Biochemist: A methionine on a strand of the target lies among several aromatic rings of the starting nanobody. The target is Cas2, a CRISPR-associated endonuclease from Sphaerotilus.

Target: MKPRLWTLSYDISTPRRLRRVAKLAELHGERVQKSLFLCMLAHDAVTALHQRLDDTMDPDDDRALLRPICRACRNATRTQGEGGHPERQEPFWII

Starting nanobody: QVQLVETGGGLVQPGGSLRLSCAASGFTFSIYFSGWARQVPGKGLEWVSYIFGGLPPKYQDSVKGRFTISRDNAKSTVYLQMNSLKPEDTAVYYCATVDVDEETNGLRLSWGQGTQVTVSS

The predicted pose of the binder on its target:
Amino acid sequence: MKPRLWTLSYDISTPRRLRRVAKLAELHGERVQKSLFLCMLAHDAVTALHQRLDDTMDPDDDRALLRPICRACRNATRTQGEGGHPERQEPFWII
Amino acid sequence: QVQLVETGGGLVQPGGSLRLSCAASGFTFSIYFSGWARQVPGKGLEWVSYIFGGLPPKYQDSVKGRFTISRDNAKSTVYLQMNSLKPEDTAVYYCATVDVDEETNGLRLSWGQGTQVTVSS
Repeated sequence: MKPRLWTLSYDISTPRRLRRVAKLAELHGERVQKSLFLCMLAHDAVTALHQRLDDTMDPDDDRALLRPICRACRNATRTQGEGGHPERQEPFWII
Repeated sequence: QVQLVETGGGLVQPGGSLRLSCAASGFTFSIYFSGWARQVPGKGLEWVSYIFGGLPPKYQDSVKGRFTISRDNAKSTVYLQMNSLKPEDTAVYYCATVDVDEETNGLRLSWGQGTQVTVSS
């Protein structure tokens, strides 16, 4: 089970759920900006984090994006210009 | 853009030591993430050791106690001291950093070109 770098960003509508989401994010990663975290996650940890976020968030009012950072992105500057999809090897989801 | 140059690889006997260096240029040295990954023949790329923000260094279980990662912010350089090397440590070692792209405010992962480490009699 190999961990990988992921980003977690979110937009949470209420202070209560915001605090809960922020605490979940702090357990898994390092804050880079307000509501943006860098996380080192193994595959099973990604699944668990996704479930915990889903249990905490309101799907009508809240958003979260958990995306892998591309391991092969030494050449990915061109991929950024090709549609903004830097990762092709890992699944990601949007809540 | 950041440029990363790895040095310090080579051929060494089992039980030997090597020190890898990764010098960063072209921007302020990253404060969010610096690390070493390796490509073992016949396996995928795996993280070996990394420094995550202000947290203590992390190590893959197979290298704990043998490898030490460190960082010199004045020289914009991250190091990997590898002791008690084993044939299983044979790989191309890559350093990596994450910074914020000032133009997009997004996260940017940069990789070096790699340095070969071979542990063999």

Structural biologist: That is the target's Met40, with both chains numbered sequentially rather than by an antibody scheme. Every structure and binding change here comes from prediction, not measurement.

Biochemist: The binder's Leu55, in CDR2, grazes the target's Glu30. How would Leu55Gly fare?

Structural biologist: Likely better, so it becomes the baseline. Gly55 still grazes Glu30, but the binder shifts and its Phe33 gains the target's Leu38. Glycine may let the loop settle.

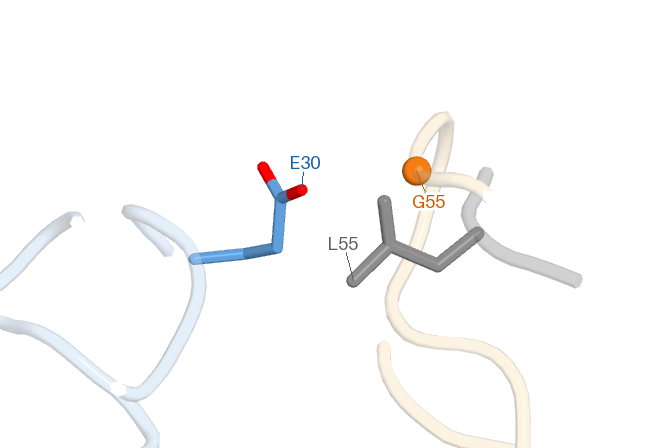
Leu55Gly near Glu30, with the old side chain in gray, the new residue in orange and the target in blue. The close-ups each come from a single predicted structure, whose polar contacts are dashed; only those that persist from model to model count as bonds in the text.

Biochemist: The binder's Phe33 rests against the target's Leu5, Leu38 and Met40, Tyr50 against Met40, and Asn105 has no steady partner. Do Phe33Leu, Tyr50Phe and Asn105Trp together favour complex formation?

Structural biologist: It is predicted to be strongly disfavoured. The mutant cannot be placed reliably, and no single substitution can be blamed.

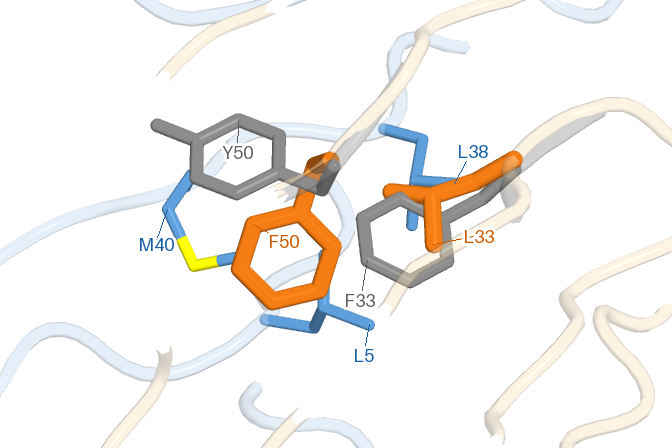
Phe33Leu and Tyr50Phe overlaid on the earlier pose, with the target's Leu5, Leu38 and Met40.

Biochemist: Is Phe33Ser alone, at that same hydrophobic patch, affinity-enhancing or reducing?

Structural biologist: Expected to be sharply reducing, with no dependable binding orientation. Small, polar serine probably leaves the patch uncovered.

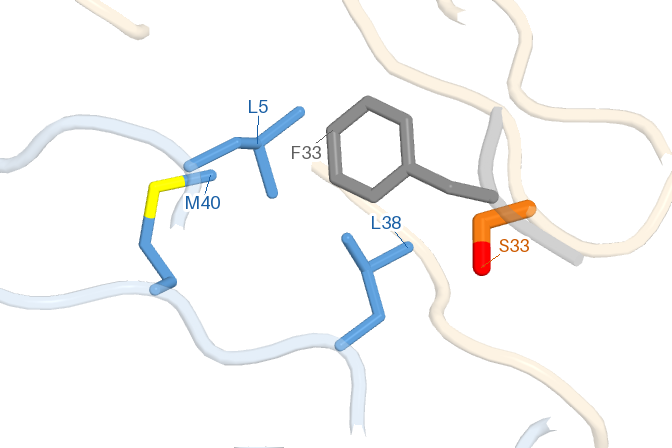
Phe33Ser overlaid on the earlier pose, with the target's Leu5, Leu38 and Met40.

Biochemist: Will Phe33Leu there, with Asn105Lys at the unpartnered position, let the binder engage more strongly?

Structural biologist: No, about as strongly in the prediction, so the baseline stays. Leu33 keeps the target's Leu5 and Leu38, and Lys105 brushes Gln33, though the binder's Phe52 loses Leu5, Cys39 and Met40. Leucine seems hydrophobic enough here.

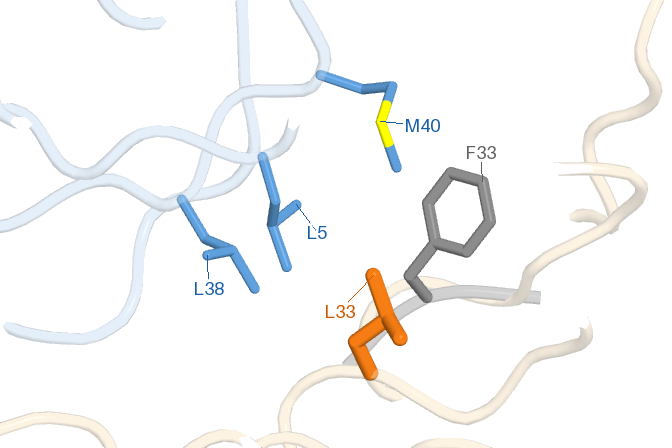
Phe33Leu with the target's Leu5, Leu38 and Met40.

Biochemist: The binder's Phe52 covers the target's Leu5, Gly29, Glu30 and Leu38 through Met40. Its Leu107, in CDR3, meets Thr7, Val32, Leu36 and Leu38. How would Phe52Met with Leu107Phe fare?

Structural biologist: Likely on par, and not kept. Met52 retains Glu30, Leu38 and Cys39, while Phe107 trades Leu38 for Ile69. Both remain large and nonpolar, which may explain the tolerance.

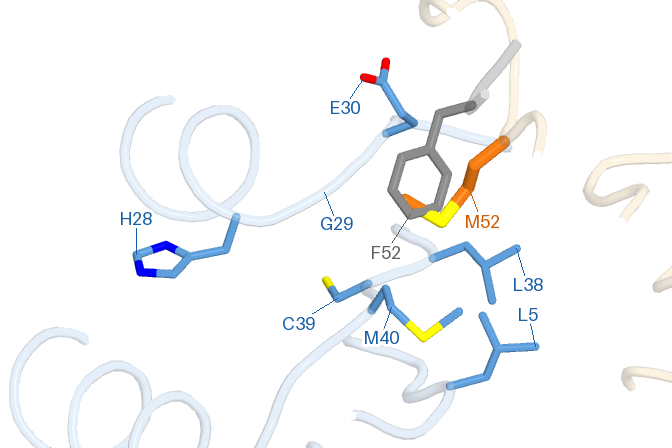
Phe52Met with target residues including Leu5, Glu30, Leu38 and Met40.

Biochemist: The binder's Gly55 skims the target's Glu30, and Asn105 is free. Do Gly55Leu and Asn105Gly favour the complex?

Structural biologist: They are predicted to disfavour it. Leu55 skims Glu30 too, and Gly105 only brushes the target's Gln33 and Leu36. Undoing the earlier glycine gain could account for it, though Gly105 may contribute.

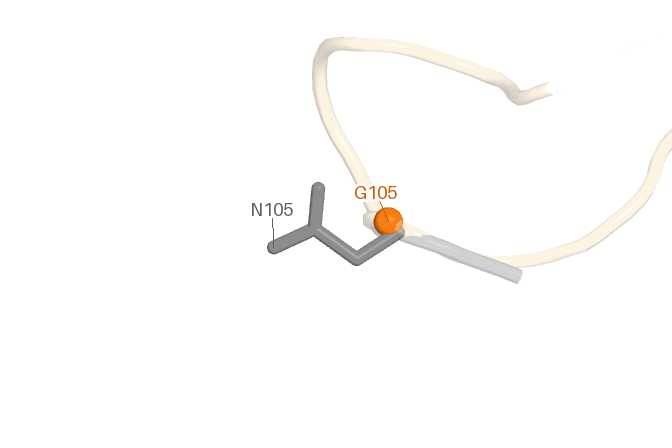
Asn105Gly, with the old binder overlaid on the new pose and no target residue near enough to draw.

Biochemist: The binder's Val100, in CDR3, just reaches the target's Gln33. Is Val100Tyr enhancing or reducing?

Structural biologist: Expected to enhance affinity, and it joins the baseline. The pose moves, yet Tyr100 also just reaches Gln33, so its contacts don't explain the gain.

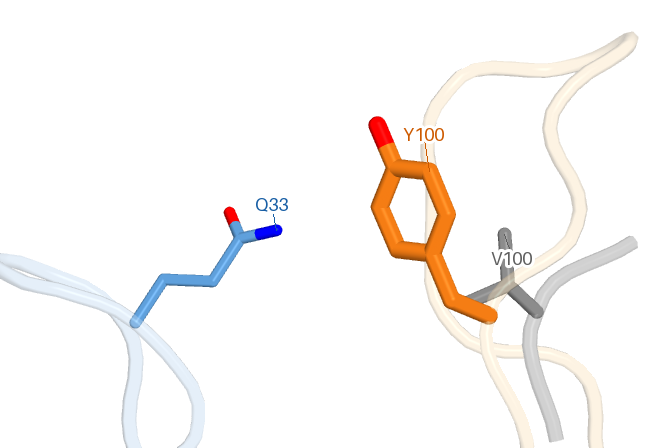
Val100Tyr with the target's Gln33.

Biochemist: The binder's Leu107 now leans on the target's Val32. Will Leu107Lys strengthen engagement?

Structural biologist: No, predicted binding is far weaker, and the placement is uncertain. A charge is probably costly against this nonpolar surface.

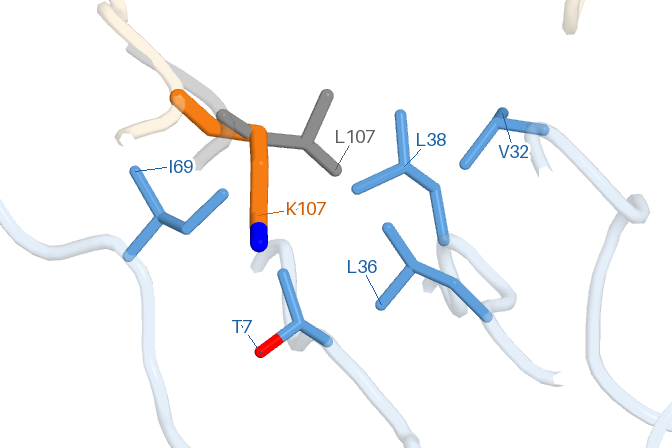
Leu107Lys with the target's Thr7, Val32, Leu36, Leu38 and Ile69.

Biochemist: Leu107 still meets Val32, and Phe52 spans the target's Leu5, Glu30 and Leu38 through Met40. How would Phe52Leu with Leu107Asn fare?

Structural biologist: Likely far worse, without a trustworthy arrangement. Polar asparagine may fail as lysine does, but Leu52 could share the blame.

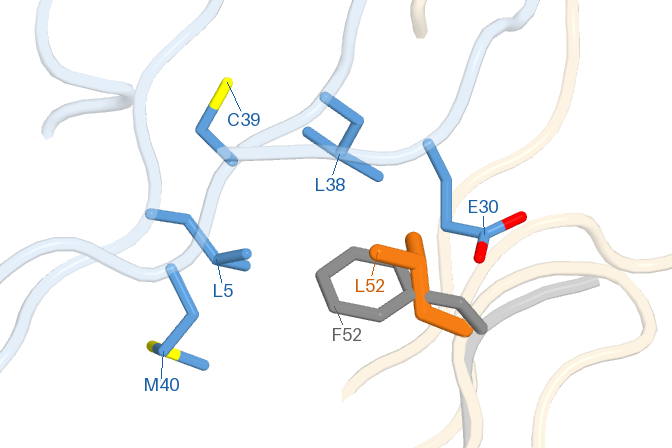
Phe52Leu overlaid on the earlier pose, with the target's Leu5, Glu30, Leu38, Cys39 and Met40.

Biochemist: The binder's Tyr32 and Leu107 both contact the target's Val32, while Phe33 covers Leu5, Leu38 and Met40. Do Tyr32His, Phe33Tyr and Leu107Ile favour the complex?

Structural biologist: The prediction is that they disfavour it. His32 hydrogen-bonds to the target's Glu30, Tyr33 trades Leu38 for Ile95, and Ile107 adds Leu36 and Ile69. But the binder's framework Trp47 leaves Leu5 and Met40, perhaps outweighing those gains.

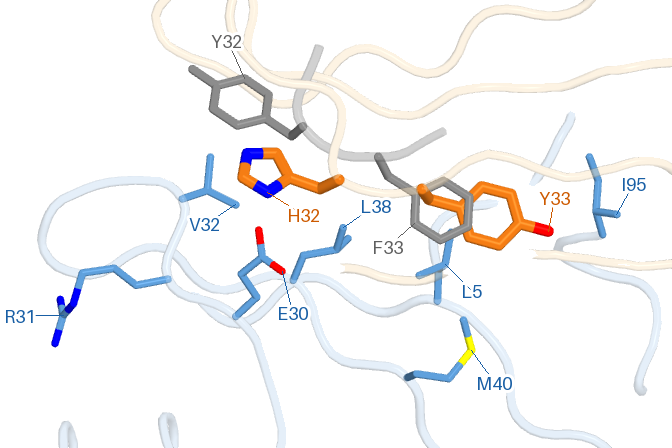
Phe33Tyr and Tyr32His with target residues including Leu5, Glu30, Val32 and Met40.

Biochemist: Neither Ser30 in CDR1 nor Gly54 in CDR2 steadily touches the target. Are Ser30Ile and Gly54Arg together enhancing or reducing?

Structural biologist: Expected to be enhancing, and both are carried forward. Ile30 stays unpartnered, Arg54 grazes the target's Glu30, and the binder shifts so that Tyr100 lies against Val32 and Leu36. Charge attraction may help, but the pair isn't separated.

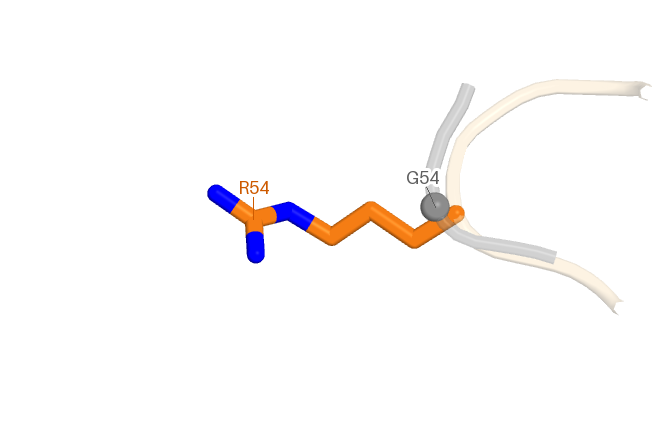
Gly54Arg, with the old binder overlaid on the new pose and no target residue near enough to draw.

Biochemist: Arg54 grazes Glu30, and the binder's Gly106 grazes the target's Leu36. Will Arg54Tyr with Gly106Asp strengthen engagement?

Structural biologist: No, the modelled binding is weaker. Asp106 forms a salt bridge with the target's Arg67, but Tyr54 has no steady contact and Tyr100 loses Val32. The bridge apparently cannot compensate.

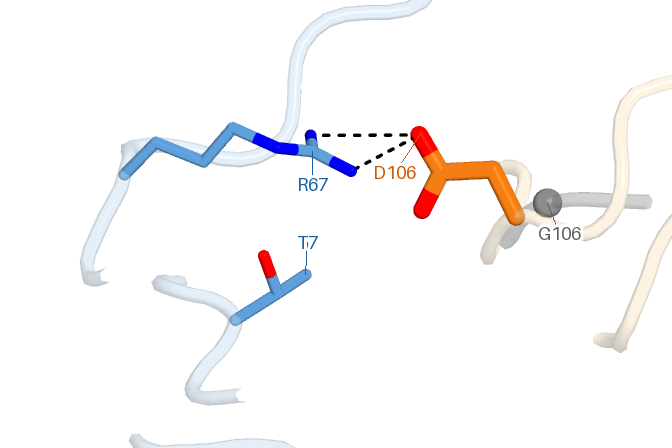
Gly106Asp, with the old binder overlaid on the new pose, and the target's Thr7 and Arg67.

Biochemist: With Gly106 still near Leu36 and the binder's Arg108 unpartnered, how would Gly106Glu plus Arg108Gln fare?

Structural biologist: Likely far worse. Glu106 pairs with the target's Arg67 and Gln108 meets Cys73, while the binder's Val98 loses Ile69 and Tyr100 loses Val32. The shift may pull CDR3 off its hydrophobic footing.

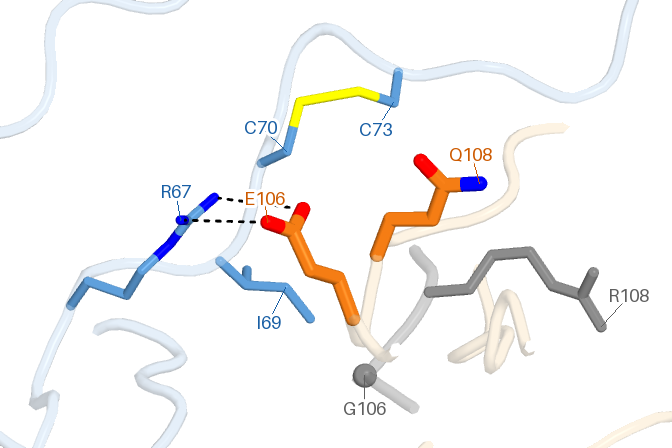
Gly106Glu and Arg108Gln, with the old binder overlaid on the new pose, and the target's Arg67, Ile69, Cys70 and Cys73.

Biochemist: The binder's Tyr100 lies across the target's Val32, Gln33 and Leu36. Does Tyr100Ala favour the complex?

Structural biologist: It is predicted to disfavour it. Ala100 makes no steady contact, and the binder's Leu107 loses Thr7 and Leu38. The ring probably covers the strand and helps seat the loop.

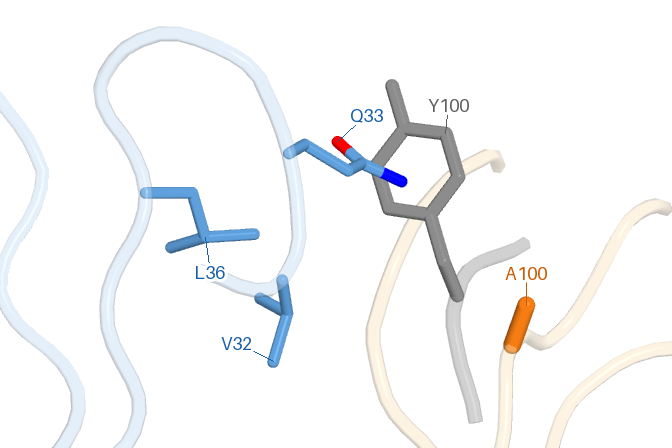
Tyr100Ala with the target's Val32, Gln33 and Leu36.

Biochemist: The binder's Gly53 skims the target's Glu30, while Pro56 and Asp99 are unpartnered. Are Gly53Leu, Pro56Gly and Asp99Glu enhancing or reducing?

Structural biologist: Expected to be enhancing, so all three enter the baseline. Their own contacts hardly change, but the binder's Tyr32 hydrogen-bonds to the backbone of the target's Val32, Phe33 regains Leu38, and Trp47 regains Leu5. That suggests an indirect effect through loop shape.

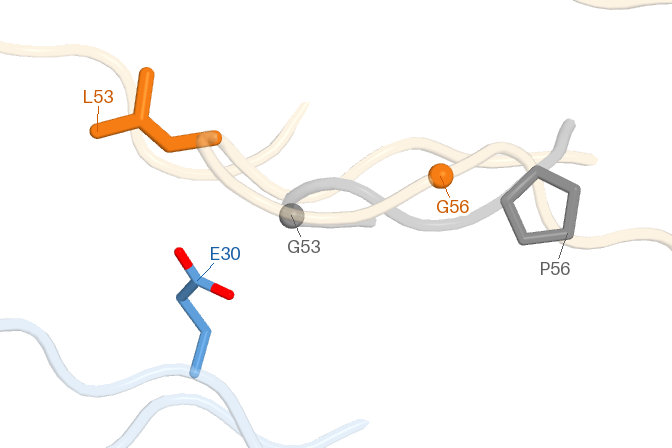
Gly53Leu and Pro56Gly with the target's Glu30.

Biochemist: The binder's Asn105 and Gly106 now lack steady contacts. Will Asn105Lys with Gly106Glu strengthen engagement?

Structural biologist: Yes, predicted binding is stronger, and both are kept. Neither gains a steady partner, so contacts offer no explanation. Glu106 also appears in a much poorer mutant, so context seems to matter.

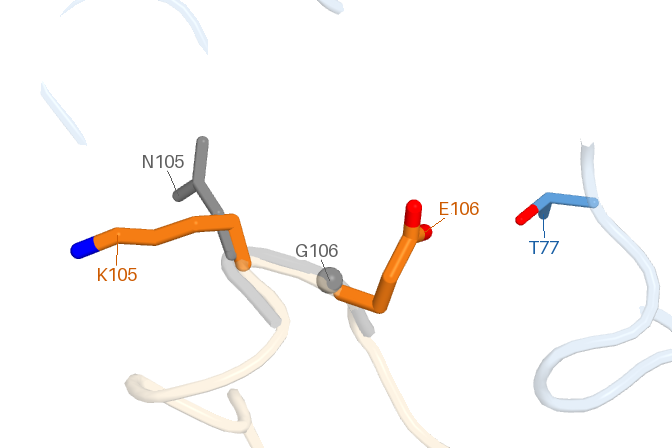
Asn105Lys and Gly106Glu with the target's Thr77.

Biochemist: The binder's Phe52 sits against the target's Glu30, Leu38 and Met40. How would Phe52His fare?

Structural biologist: Likely worse. His52 loses Met40, and Glu30 loses both its backbone hydrogen bond from the binder's Leu53 and its salt bridge with Arg54. The smaller, more polar ring probably anchors CDR2 less well.

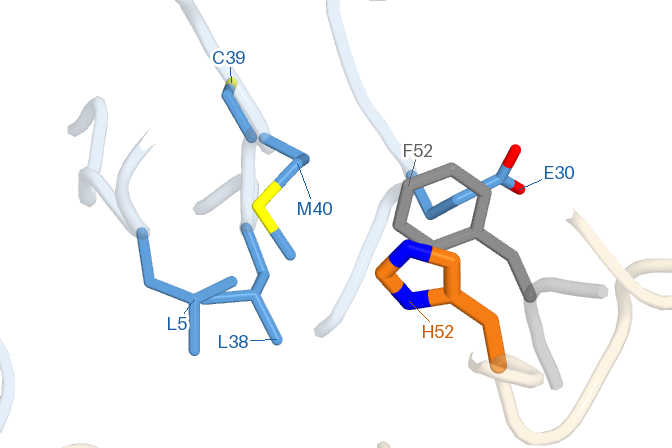
Phe52His with the target's Leu5, Glu30, Leu38, Cys39 and Met40.

Biochemist: Which design comes out best?

Structural biologist: The one carrying Ser30Ile, Gly53Leu, Gly54Arg, Leu55Gly, Pro56Gly, Asp99Glu, Val100Tyr, Asn105Lys and Gly106Glu. It is predicted to bind far better than the start, with a confidently modelled interface.

Final nanobody: QVQLVETGGGLVQPGGSLRLSCAASGFTFIIYFSGWARQVPGKGLEWVSYIFLRGGPKYQDSVKGRFTISRDNAKSTVYLQMNSLKPEDTAVYYCATVEYDEETKELRLSWGQGTQVTVSS

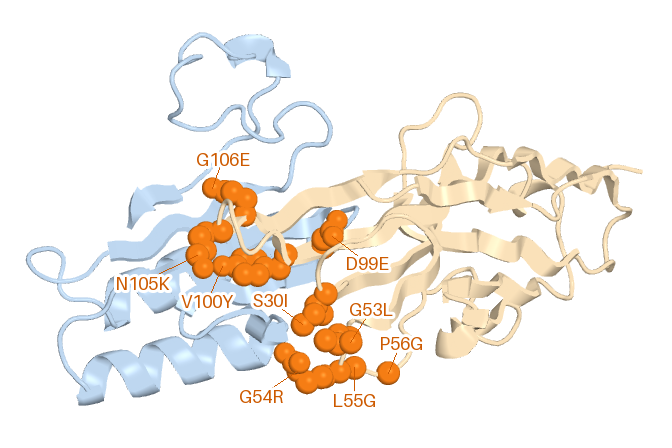
The final complex, with the target in pale blue, the binder in pale orange and side chains differing from the start as orange spheres.

Biochemist: So what does this target want?

Structural biologist: The predictions favour hydrophobic cover for its strands. The binder's Phe33, Trp47, Tyr50 and Phe52 surround the target's Met40 and reach Leu5 and Leu38, while Val98, Tyr100, Leu107 and Leu109 cover Val32, Leu36, Leu38 and Ile69. Binder positions 33, 52 and 107 suit large nonpolar side chains, 100 suits tyrosine, and 55 glycine. At the polar edge, the final model has Arg54 pairing with the target's Glu30 and Tyr32 bonding to the Val32 backbone.

The predictions argue against serine at 33, histidine at 52, alanine at 100, charged or polar residues at 107, and salt bridges to the target's Arg67 that come at the expense of hydrophobic contact.